# Side-chain changes in a minibinder against a bacterial (p)ppGpp synthetase/hydrolase

Target sequence: MSTLEKALALAARYHEGQVDRSGQPYILHPLRLMMQLDDPSHQMIALLHDVVEDTPITLKDLEREGFSESVLSVVDLLTHRAEDSYEDYIARLKPNRVARKIKLLDLIDNMDVRRLDHVPDERDWARMQRYQRAWATLNDLPSV

Starting binder sequence: MTFFEKLVAALRSEAEDEEEFEEFEAEVRAEVAAEGLADGDDEETEIRKIRILLRILREFQRRR

The predicted pose of the binder on its target:
């Protein structure tokens, strides 16, 4: 049975060499999300939520590491795949309360302009708009 | 550099209060040493160091 500490160590290994848009180690992003959660299963999901999306690691690999089906089903919902529009991806995860909660934290962290190492350009603002629309959808607010 | 050391370095880079971070790091390293983990870098030892780091990090965040 995998523990929270093992999930963090594995996520750090899988994301090794990856950096965020400010050049900081990518692992800090899932760590910040994990620290805002109390339930151990939610914490493990947050630590792993980008592993399948951003690394060669698959859900099957994570299953072999001993993560439960309940954890991995939410990681799957949180994985945006190229064949889905971003809007369809958000709509699909929205009914799952755990996925919705973690995605809201994810969107807030990704929209934090304080961590950009440059003045936001047009691409940054387009990305922020996409995130804000998703945040509004998940909070049942009218989109702009 | 080991994963534990990379995590400590990353947390230092984001720390708002240098003196508070030094107190945090000292407490983490003292407990790592007290549990006999300071000399190891195998996977099991790294996981145990990370457990200590996370527990103390949560304690420091609660103090705010």
């Amino acid at each position: 049975m995998s523990t929270l500490e093992k999930a963090l160590a594995l996520a750090a290994r899988y994301h090794e060499g990856q950096v965020d848009r400010s050049g900081q180690p990518y692992i800090l992003h899932p760590l910040r999300l994990m620290m805002q959660l109390d339930d151990p299963s939610h914490q493990m999901i947050a630590l792993l939520h980008d592993v399948v999306e951003d690394t060669p690691i698959t859900l099957k690999d994570l299953e072999r590491e001993g993560f439960s089906e309940s954890v991995l089903s939410v990681v799957d919902l949180l994985t945006h795949r190229a064949e889905d529009s971003y809007e369809d991806y958000i709509a699909r995860l929205k009914p799952n309360r755990v996925a919705r909660k973690i995605k809201l934290l994810d969107l807030i962290d990704n929209m934090d302009v304080r961590r950009l190492d440059h003045v936001p350009d047009e691409r940054d603002w387009a990305r922020m708009q996409r995130y804000q629309r998703a945040w509004a959808t998940l909070n049942d607010l009218p989109s702009v | 550099m080991t994963f534990f050391e990379k995590l400590v370095a990353a947390l230092r880079s984001e720390a708002e209060d240098e003196e508070e971070f030094e107190e945090f790091e000292a407490e983490v390293r003292a407990e790592v040493a007290a549990e006999g983990l300071a000399d190891g870098d195998d996977e099991e030892t790294e996981i145990r160091k990370i457990r200590i780091l996370l527990r103390i990090l949560r304690e420091f965040q609660r103090r705010r």

The target is a bacterial bifunctional (p)ppGpp synthetase/guanosine-3',5'-bis(diphosphate) 3'-pyrophosphohydrolase, possibly represented here by a single domain. The site is mostly helical. Its nonpolar residues include Leu8, Ala9, Ile27, Leu28 and Met35, accompanied by charged Glu5, Lys6, Arg13 and Arg32, while loops contribute Glu16, Gln24 and Pro25. The 64-residue binder meets this surface with helices 1 and 3.

All structures and binding outcomes here are predicted, not measured. Each trial alters the current lead, initially the starting design, and is judged against it. Changes are carried forward only when they improve on that lead.

## 1. Ile47 to Asp

Binder Ile47, in helix 3, rests against target Glu5 and Lys6. Changing it to Asp is predicted to be unfavorable for binding. The variant cannot be placed reliably on the target, perhaps because Asp removes nonpolar surface and brings a negative charge near Glu5.

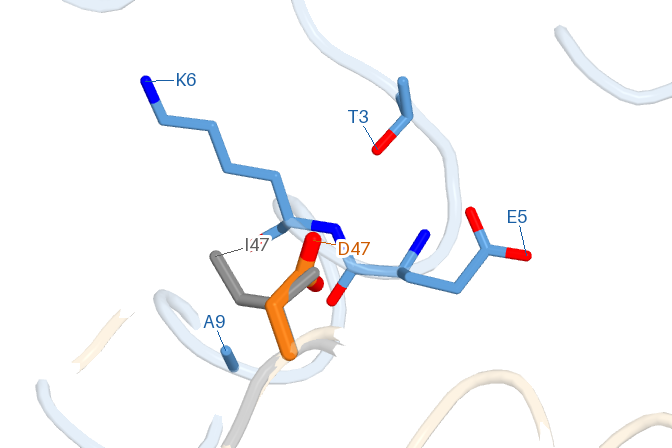
Ile47 to Asp, overlaid on the earlier pose, with the old side chain gray, the new one orange, and target Thr3, Glu5, Lys6 and Ala9 blue. Each close-up shows one of several predicted models, with close polar atoms joined by dashes; the discussion ignores those that don't recur across predictions.

## 2. Ile47 to Asn

Neutral Asn now replaces the same Ile beside target Glu5 and Lys6. This variant is expected to bind less tightly than the current lead. Its placement is also uncertain. Repulsion cannot explain both results, which suggests that Ile47 matters for its packing against the carbon portions of these charged side chains.

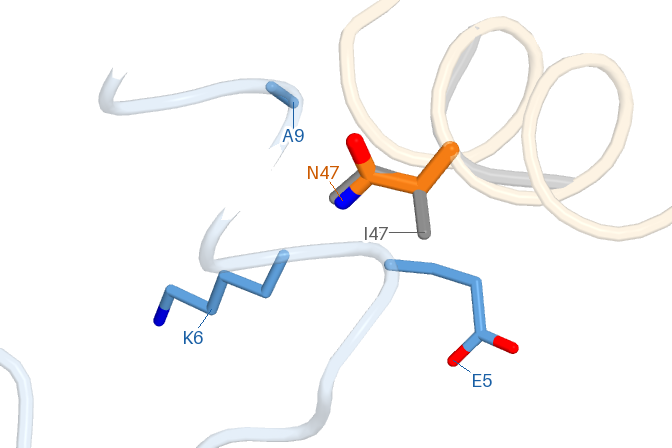
Ile47 to Asn, overlaid on the earlier pose, with target Glu5, Lys6 and Ala9.

## 3. Arg58 to Glu

Binder Arg58, in helix 3, touches target Met35 and hydrogen-bonds to Gln43. With Glu in its place, predicted binding is level with the current lead, which is retained. The binder adopts a different pose, in which Glu58 contacts target Arg13 and hydrogen-bonds to its backbone. The tie therefore says little about how Glu suits the original surroundings.

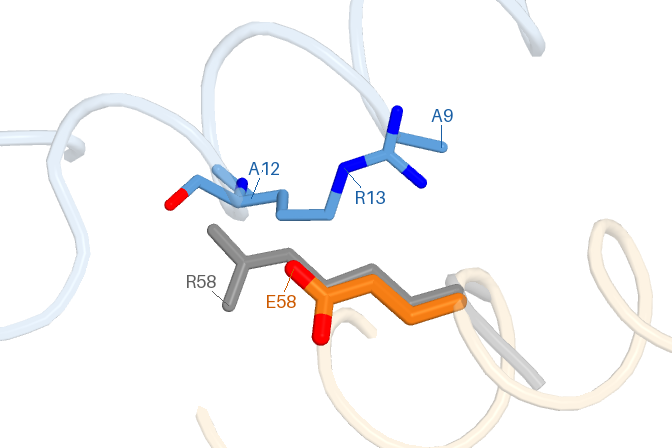
Arg58 to Glu, with the old binder overlaid on the new pose, beside target Ala9, Ala12 and Arg13.

## 4. Leu54 to Phe

Binder Leu54, in helix 3, lies against target Leu8 and Met34. Its change to Phe is modelled as affinity-reducing. No dependable pose emerges; the rigid ring may be too bulky for this space despite being hydrophobic.

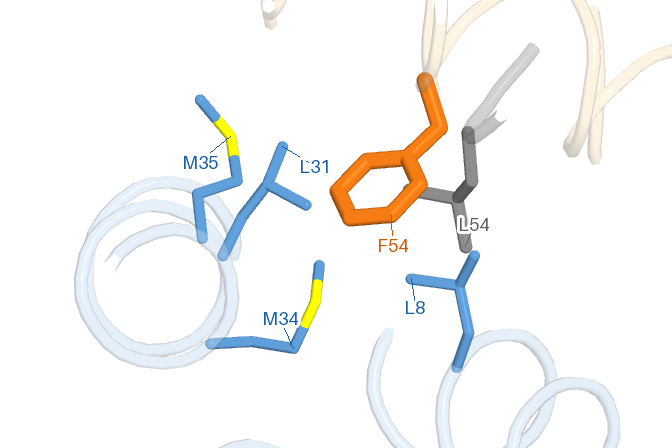
Leu54 to Phe, with target Leu8, Leu31, Met34 and Met35.

## 5. Ile47 to Leu and Arg51 to Trp

Both binder residues contact target Glu5 from helix 3, and Ile47 also meets target Lys6. Together, Ile47 to Leu and Arg51 to Trp are computed to be unfavorable for binding. The complex is poorly defined. Altered shape at 47, or added bulk and lost positive charge at 51, could be responsible.

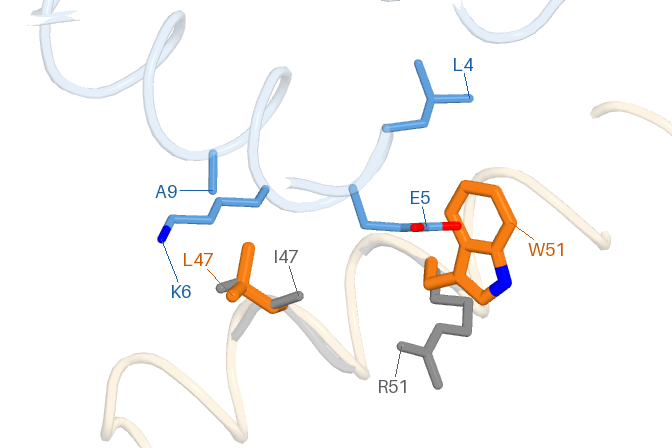
Ile47 to Leu and Arg51 to Trp, overlaid on the earlier pose, with target Leu4, Glu5, Lys6 and Ala9.

## 6. Leu7 to Val and Leu54 to Tyr

Binder Leu7, in helix 1, touches target Leu8 and Ile27, while binder Leu54 touches Leu8 and Met34. The variant with Val7 and Tyr54 is predicted to bind less tightly than the current lead. It has no reliable placement. Tyr may crowd the site, as proposed for Phe, but the shorter Val could also contribute.

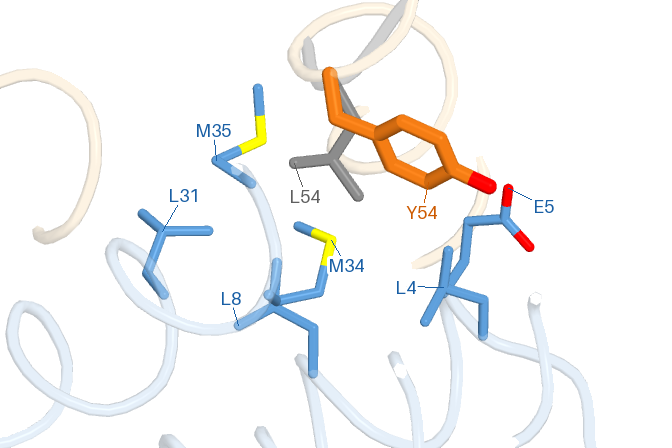
Leu54 to Tyr, overlaid on the earlier pose, with target Leu4, Glu5, Leu8, Leu31, Met34 and Met35.

## 7. Arg58 to Met

Met replaces binder Arg58, the partner of target Met35 and Gln43. Computed binding is about unchanged, so the current lead stays. Met58 only grazes Gln43. Binder Leu54 gains contact with target Leu4, while binder Ile47 loses target Glu5 and Lys6. The hydrogen bond from Arg58 thus appears dispensable, though other shifts may compensate.

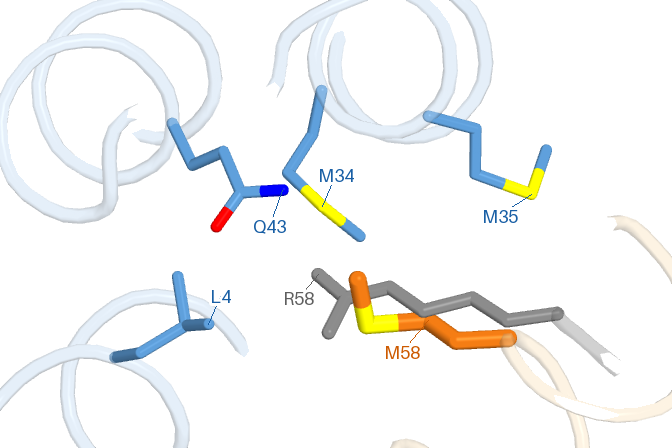
Arg58 to Met, with target Leu4, Met34, Met35 and Gln43.

## 8. Arg58 to Thr

Arg58 to Thr shortens the binder side chain that reaches target Met35 and Gln43. The change is predicted to reduce affinity, and the pose becomes uncertain. Unlike Arg, Glu and Met, Thr branches at its beta carbon, next to the backbone, which may suit this helical position poorly.

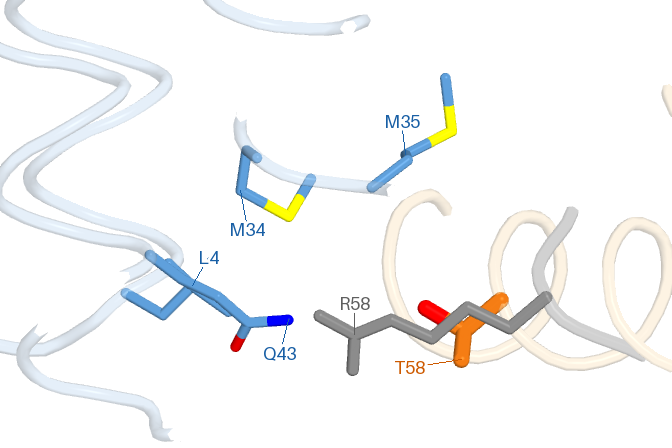
Arg58 to Thr, with target Leu4, Met34, Met35 and Gln43.

## 9. Arg51 to His

Binder Arg51 lies against target Glu5. Changing it to His is expected to be unfavorable for binding. No clear arrangement of the complex results. Shorter and mostly uncharged at neutral pH, His is probably a poorer partner for the acidic Glu5.

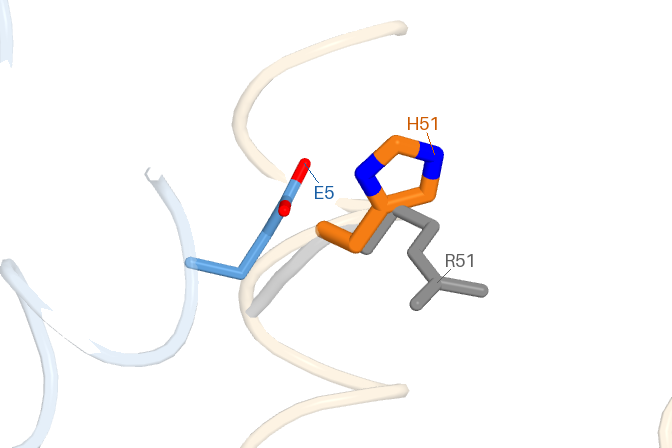
Arg51 to His, overlaid on the earlier pose, with target Glu5.

## 10. Ile50 to Met

Binder Ile50, in helix 3, sits against target Leu8 and Ala9. The Met variant is predicted to bind more tightly than the current lead and replaces it. Met50 keeps both contacts and adds target Glu5. Binder Leu54 also gains target Leu4, while binder Arg58 loses Met35. The longer, flexible side chain may let the helix settle more comfortably.

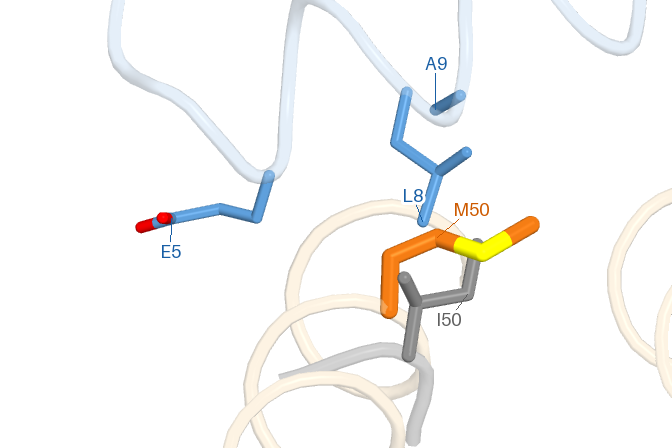
Ile50 to Met, with target Glu5, Leu8 and Ala9.

## 11. Leu7 to Gly

Leu7 to Gly removes the binder side chain that meets target Leu8 and Ile27. Modelled binding falls far below that of the current lead, with no trustworthy pose. Gly probably leaves a gap in the hydrophobic interface and may also destabilize helix 1.

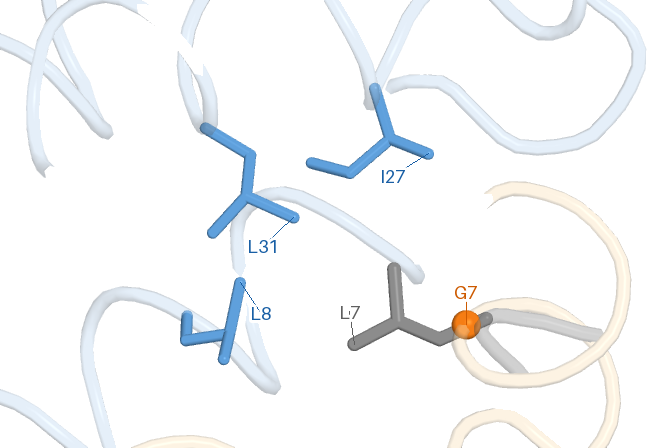
Leu7 to Gly, overlaid on the earlier pose, with target Leu8, Ile27 and Leu31.

## 12. Glu14 to Gln and Glu43 to Lys

Binder Glu14, in helix 1, touches target Leu28 and forms a salt bridge with Arg32. Binder Glu43, in helix 3, pairs with target Arg13 but lies near the like-charged Glu65. Changing them to Gln and Lys, respectively, is predicted to reduce affinity greatly. The binder's position is unresolved. Losing both salt bridges plausibly outweighs any relief near Glu65, although the two effects cannot be separated.

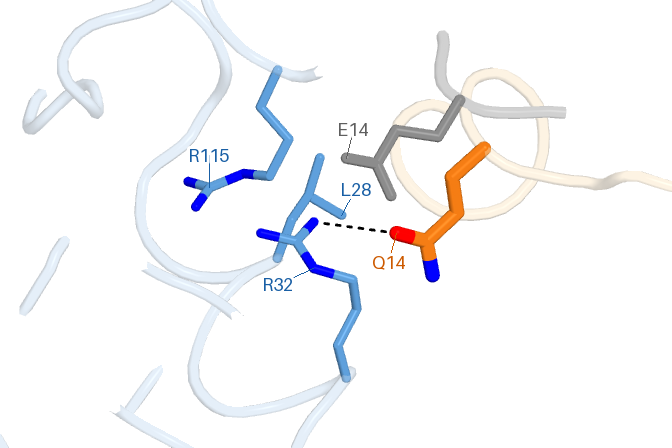
Glu14 to Gln, with target Leu28, Arg32 and Arg115.

## 13. Lys6 to Gln and Ser13 to Phe

In helix 1, binder Lys6 rests against target Glu16 in a salt bridge, and binder Ser13 hydrogen-bonds to target Gln24. Lys6 to Gln with Ser13 to Phe is computed to be highly favorable for binding, and both enter the current lead.

Gln6 stays against Glu16, now with a hydrogen bond, while Phe13 covers target Gln24, Pro25 and Leu28. Binder Leu11, Glu14 and Leu54 gain packing against target Leu28, Arg32 and Met34, respectively. Aromatic rings often fit well against proline, which could explain the gain, but neither change is tested alone.

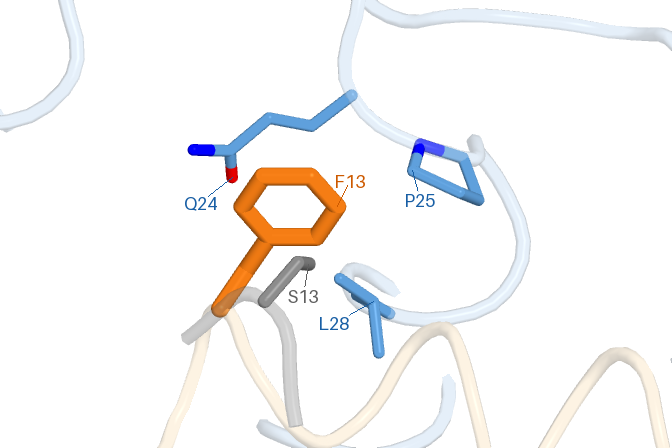
Ser13 to Phe, with target Gln24, Pro25 and Leu28.

## 14. Leu57 to Glu

Binder Leu57, in helix 3, contacts target Leu31 and Met35. The Glu variant is expected to bind much less tightly than the current lead. It lacks a well-defined pose, probably because burying a carboxylate against these nonpolar residues is costly.

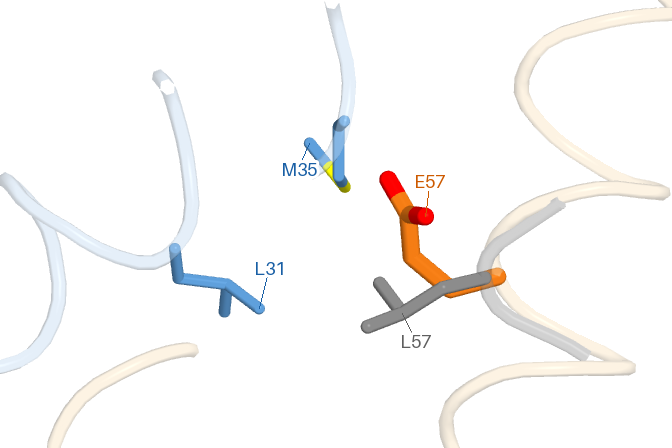
Leu57 to Glu, overlaid on the earlier pose, with target Leu31 and Met35.

## 15. Leu54 to Ile

Binder Leu54 now touches target Leu4, Glu5, Leu8 and Met34. With Ile here, predicted binding rises, and the variant becomes the current lead. Ile54 loses Met34 and keeps the other partners, so the contacts do not explain the improvement.

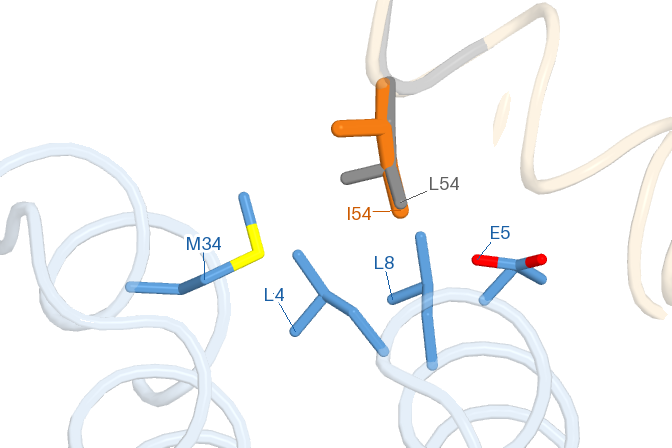
Leu54 to Ile, with target Leu4, Glu5, Leu8 and Met34.

## 16. Arg58 to Ile

In the current lead, Arg58 hydrogen-bonds to target Gln43. Its change to Ile is modelled as strongly affinity-reducing, and no reliable complex emerges. Since Met is tolerated in an earlier lead, hydrophobicity alone is an unlikely cause. The beta branching that Ile shares with Thr fits the results better.

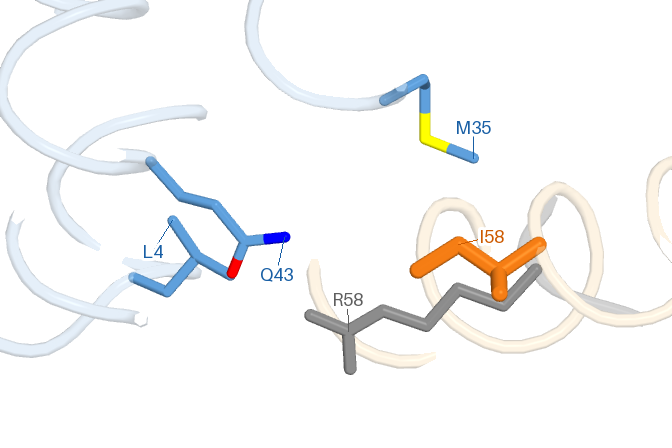
Arg58 to Ile, overlaid on the earlier pose, with target Leu4, Met35 and Gln43.

## 17. Met50 to Ile

Met50 to Ile restores the binder's starting residue where Met contacts target Glu5, Leu8 and Ala9. The change is predicted to be highly unfavorable for binding. Ile50 keeps those partners, but binder Phe3 loses target Ala12 and Glu16, and binder Leu11 loses target Leu28. Binder Leu7 and Arg58 gain target Ala12 and Met35, respectively. Met50 may therefore help by influencing how both helices sit.

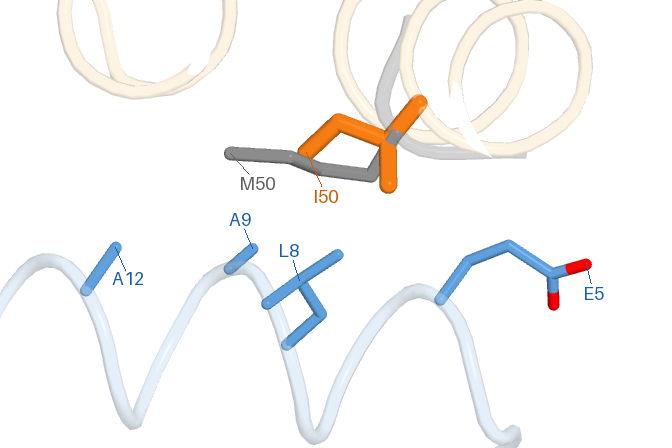
Met50 to Ile, with target Glu5, Leu8, Ala9 and Ala12.

## 18. Leu7 to Arg and Leu57 to Gln

Binder Leu7 meets target Leu8 and Ile27, and binder Leu57 meets target Leu31 and Met35. The variant with Arg7 and Gln57 is predicted to bind far less tightly than the current lead. Its pose is undetermined. Both changes put polar groups where the target is nonpolar, and either could account for the loss.

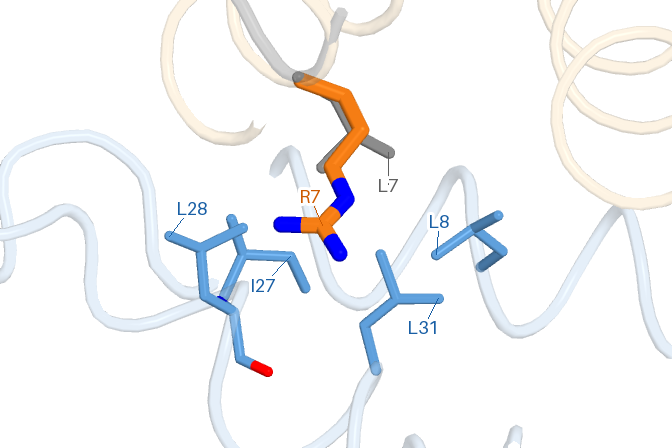
Leu7 to Arg, overlaid on the earlier pose, with target Leu8, Ile27, Leu28 and Leu31.

## The final design and what the target favors

The best design comes from trial 15. It carries Lys6 to Gln, Ser13 to Phe, Ile50 to Met and Leu54 to Ile. Its interface is confidently modelled, and its predicted binding is far better than the starting design's.

Final binder sequence: MTFFEQLVAALRFEAEDEEEFEEFEAEVRAEVAAEGLADGDDEETEIRKMRILIRILREFQRRR

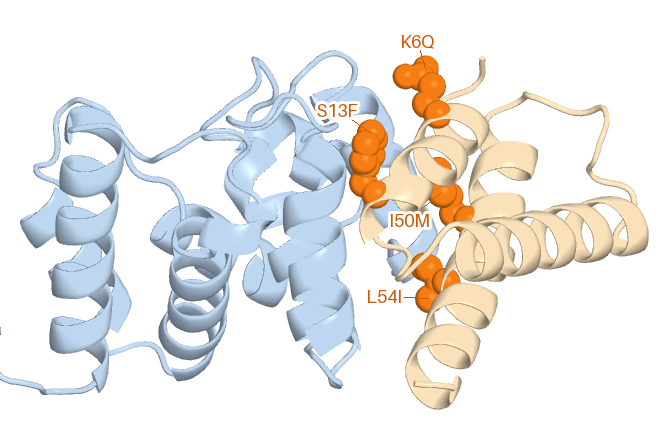
The final complex, with the target pale blue, the binder pale orange and the side chains that differ from the start as orange spheres.

The predictions favor a nonaromatic, hydrophobic center: binder Leu7, Met50 and Ile54 around target Leu8, with binder Leu57 against target Leu31 and Met35, and binder Ile47 along target Glu5 and Lys6. Shape matters, since Met is preferred to Ile at 50 and Ile to Leu at 54.

Around this center, they favor binder Gln6 and Phe13 as a pair facing the target's loops. They also favor keeping binder Arg51 and Glu14, which form salt bridges with target Glu5 and Arg32, although Glu14 is tested only alongside Glu43. Binder position 58 appears to suit a long side chain without beta branching, such as Arg or Met.

On the binder, the predictions argue against small polar residues at 47, aromatic rings at 54, Gly at 7, Glu at 57, His at 51, and Thr or Ile at 58.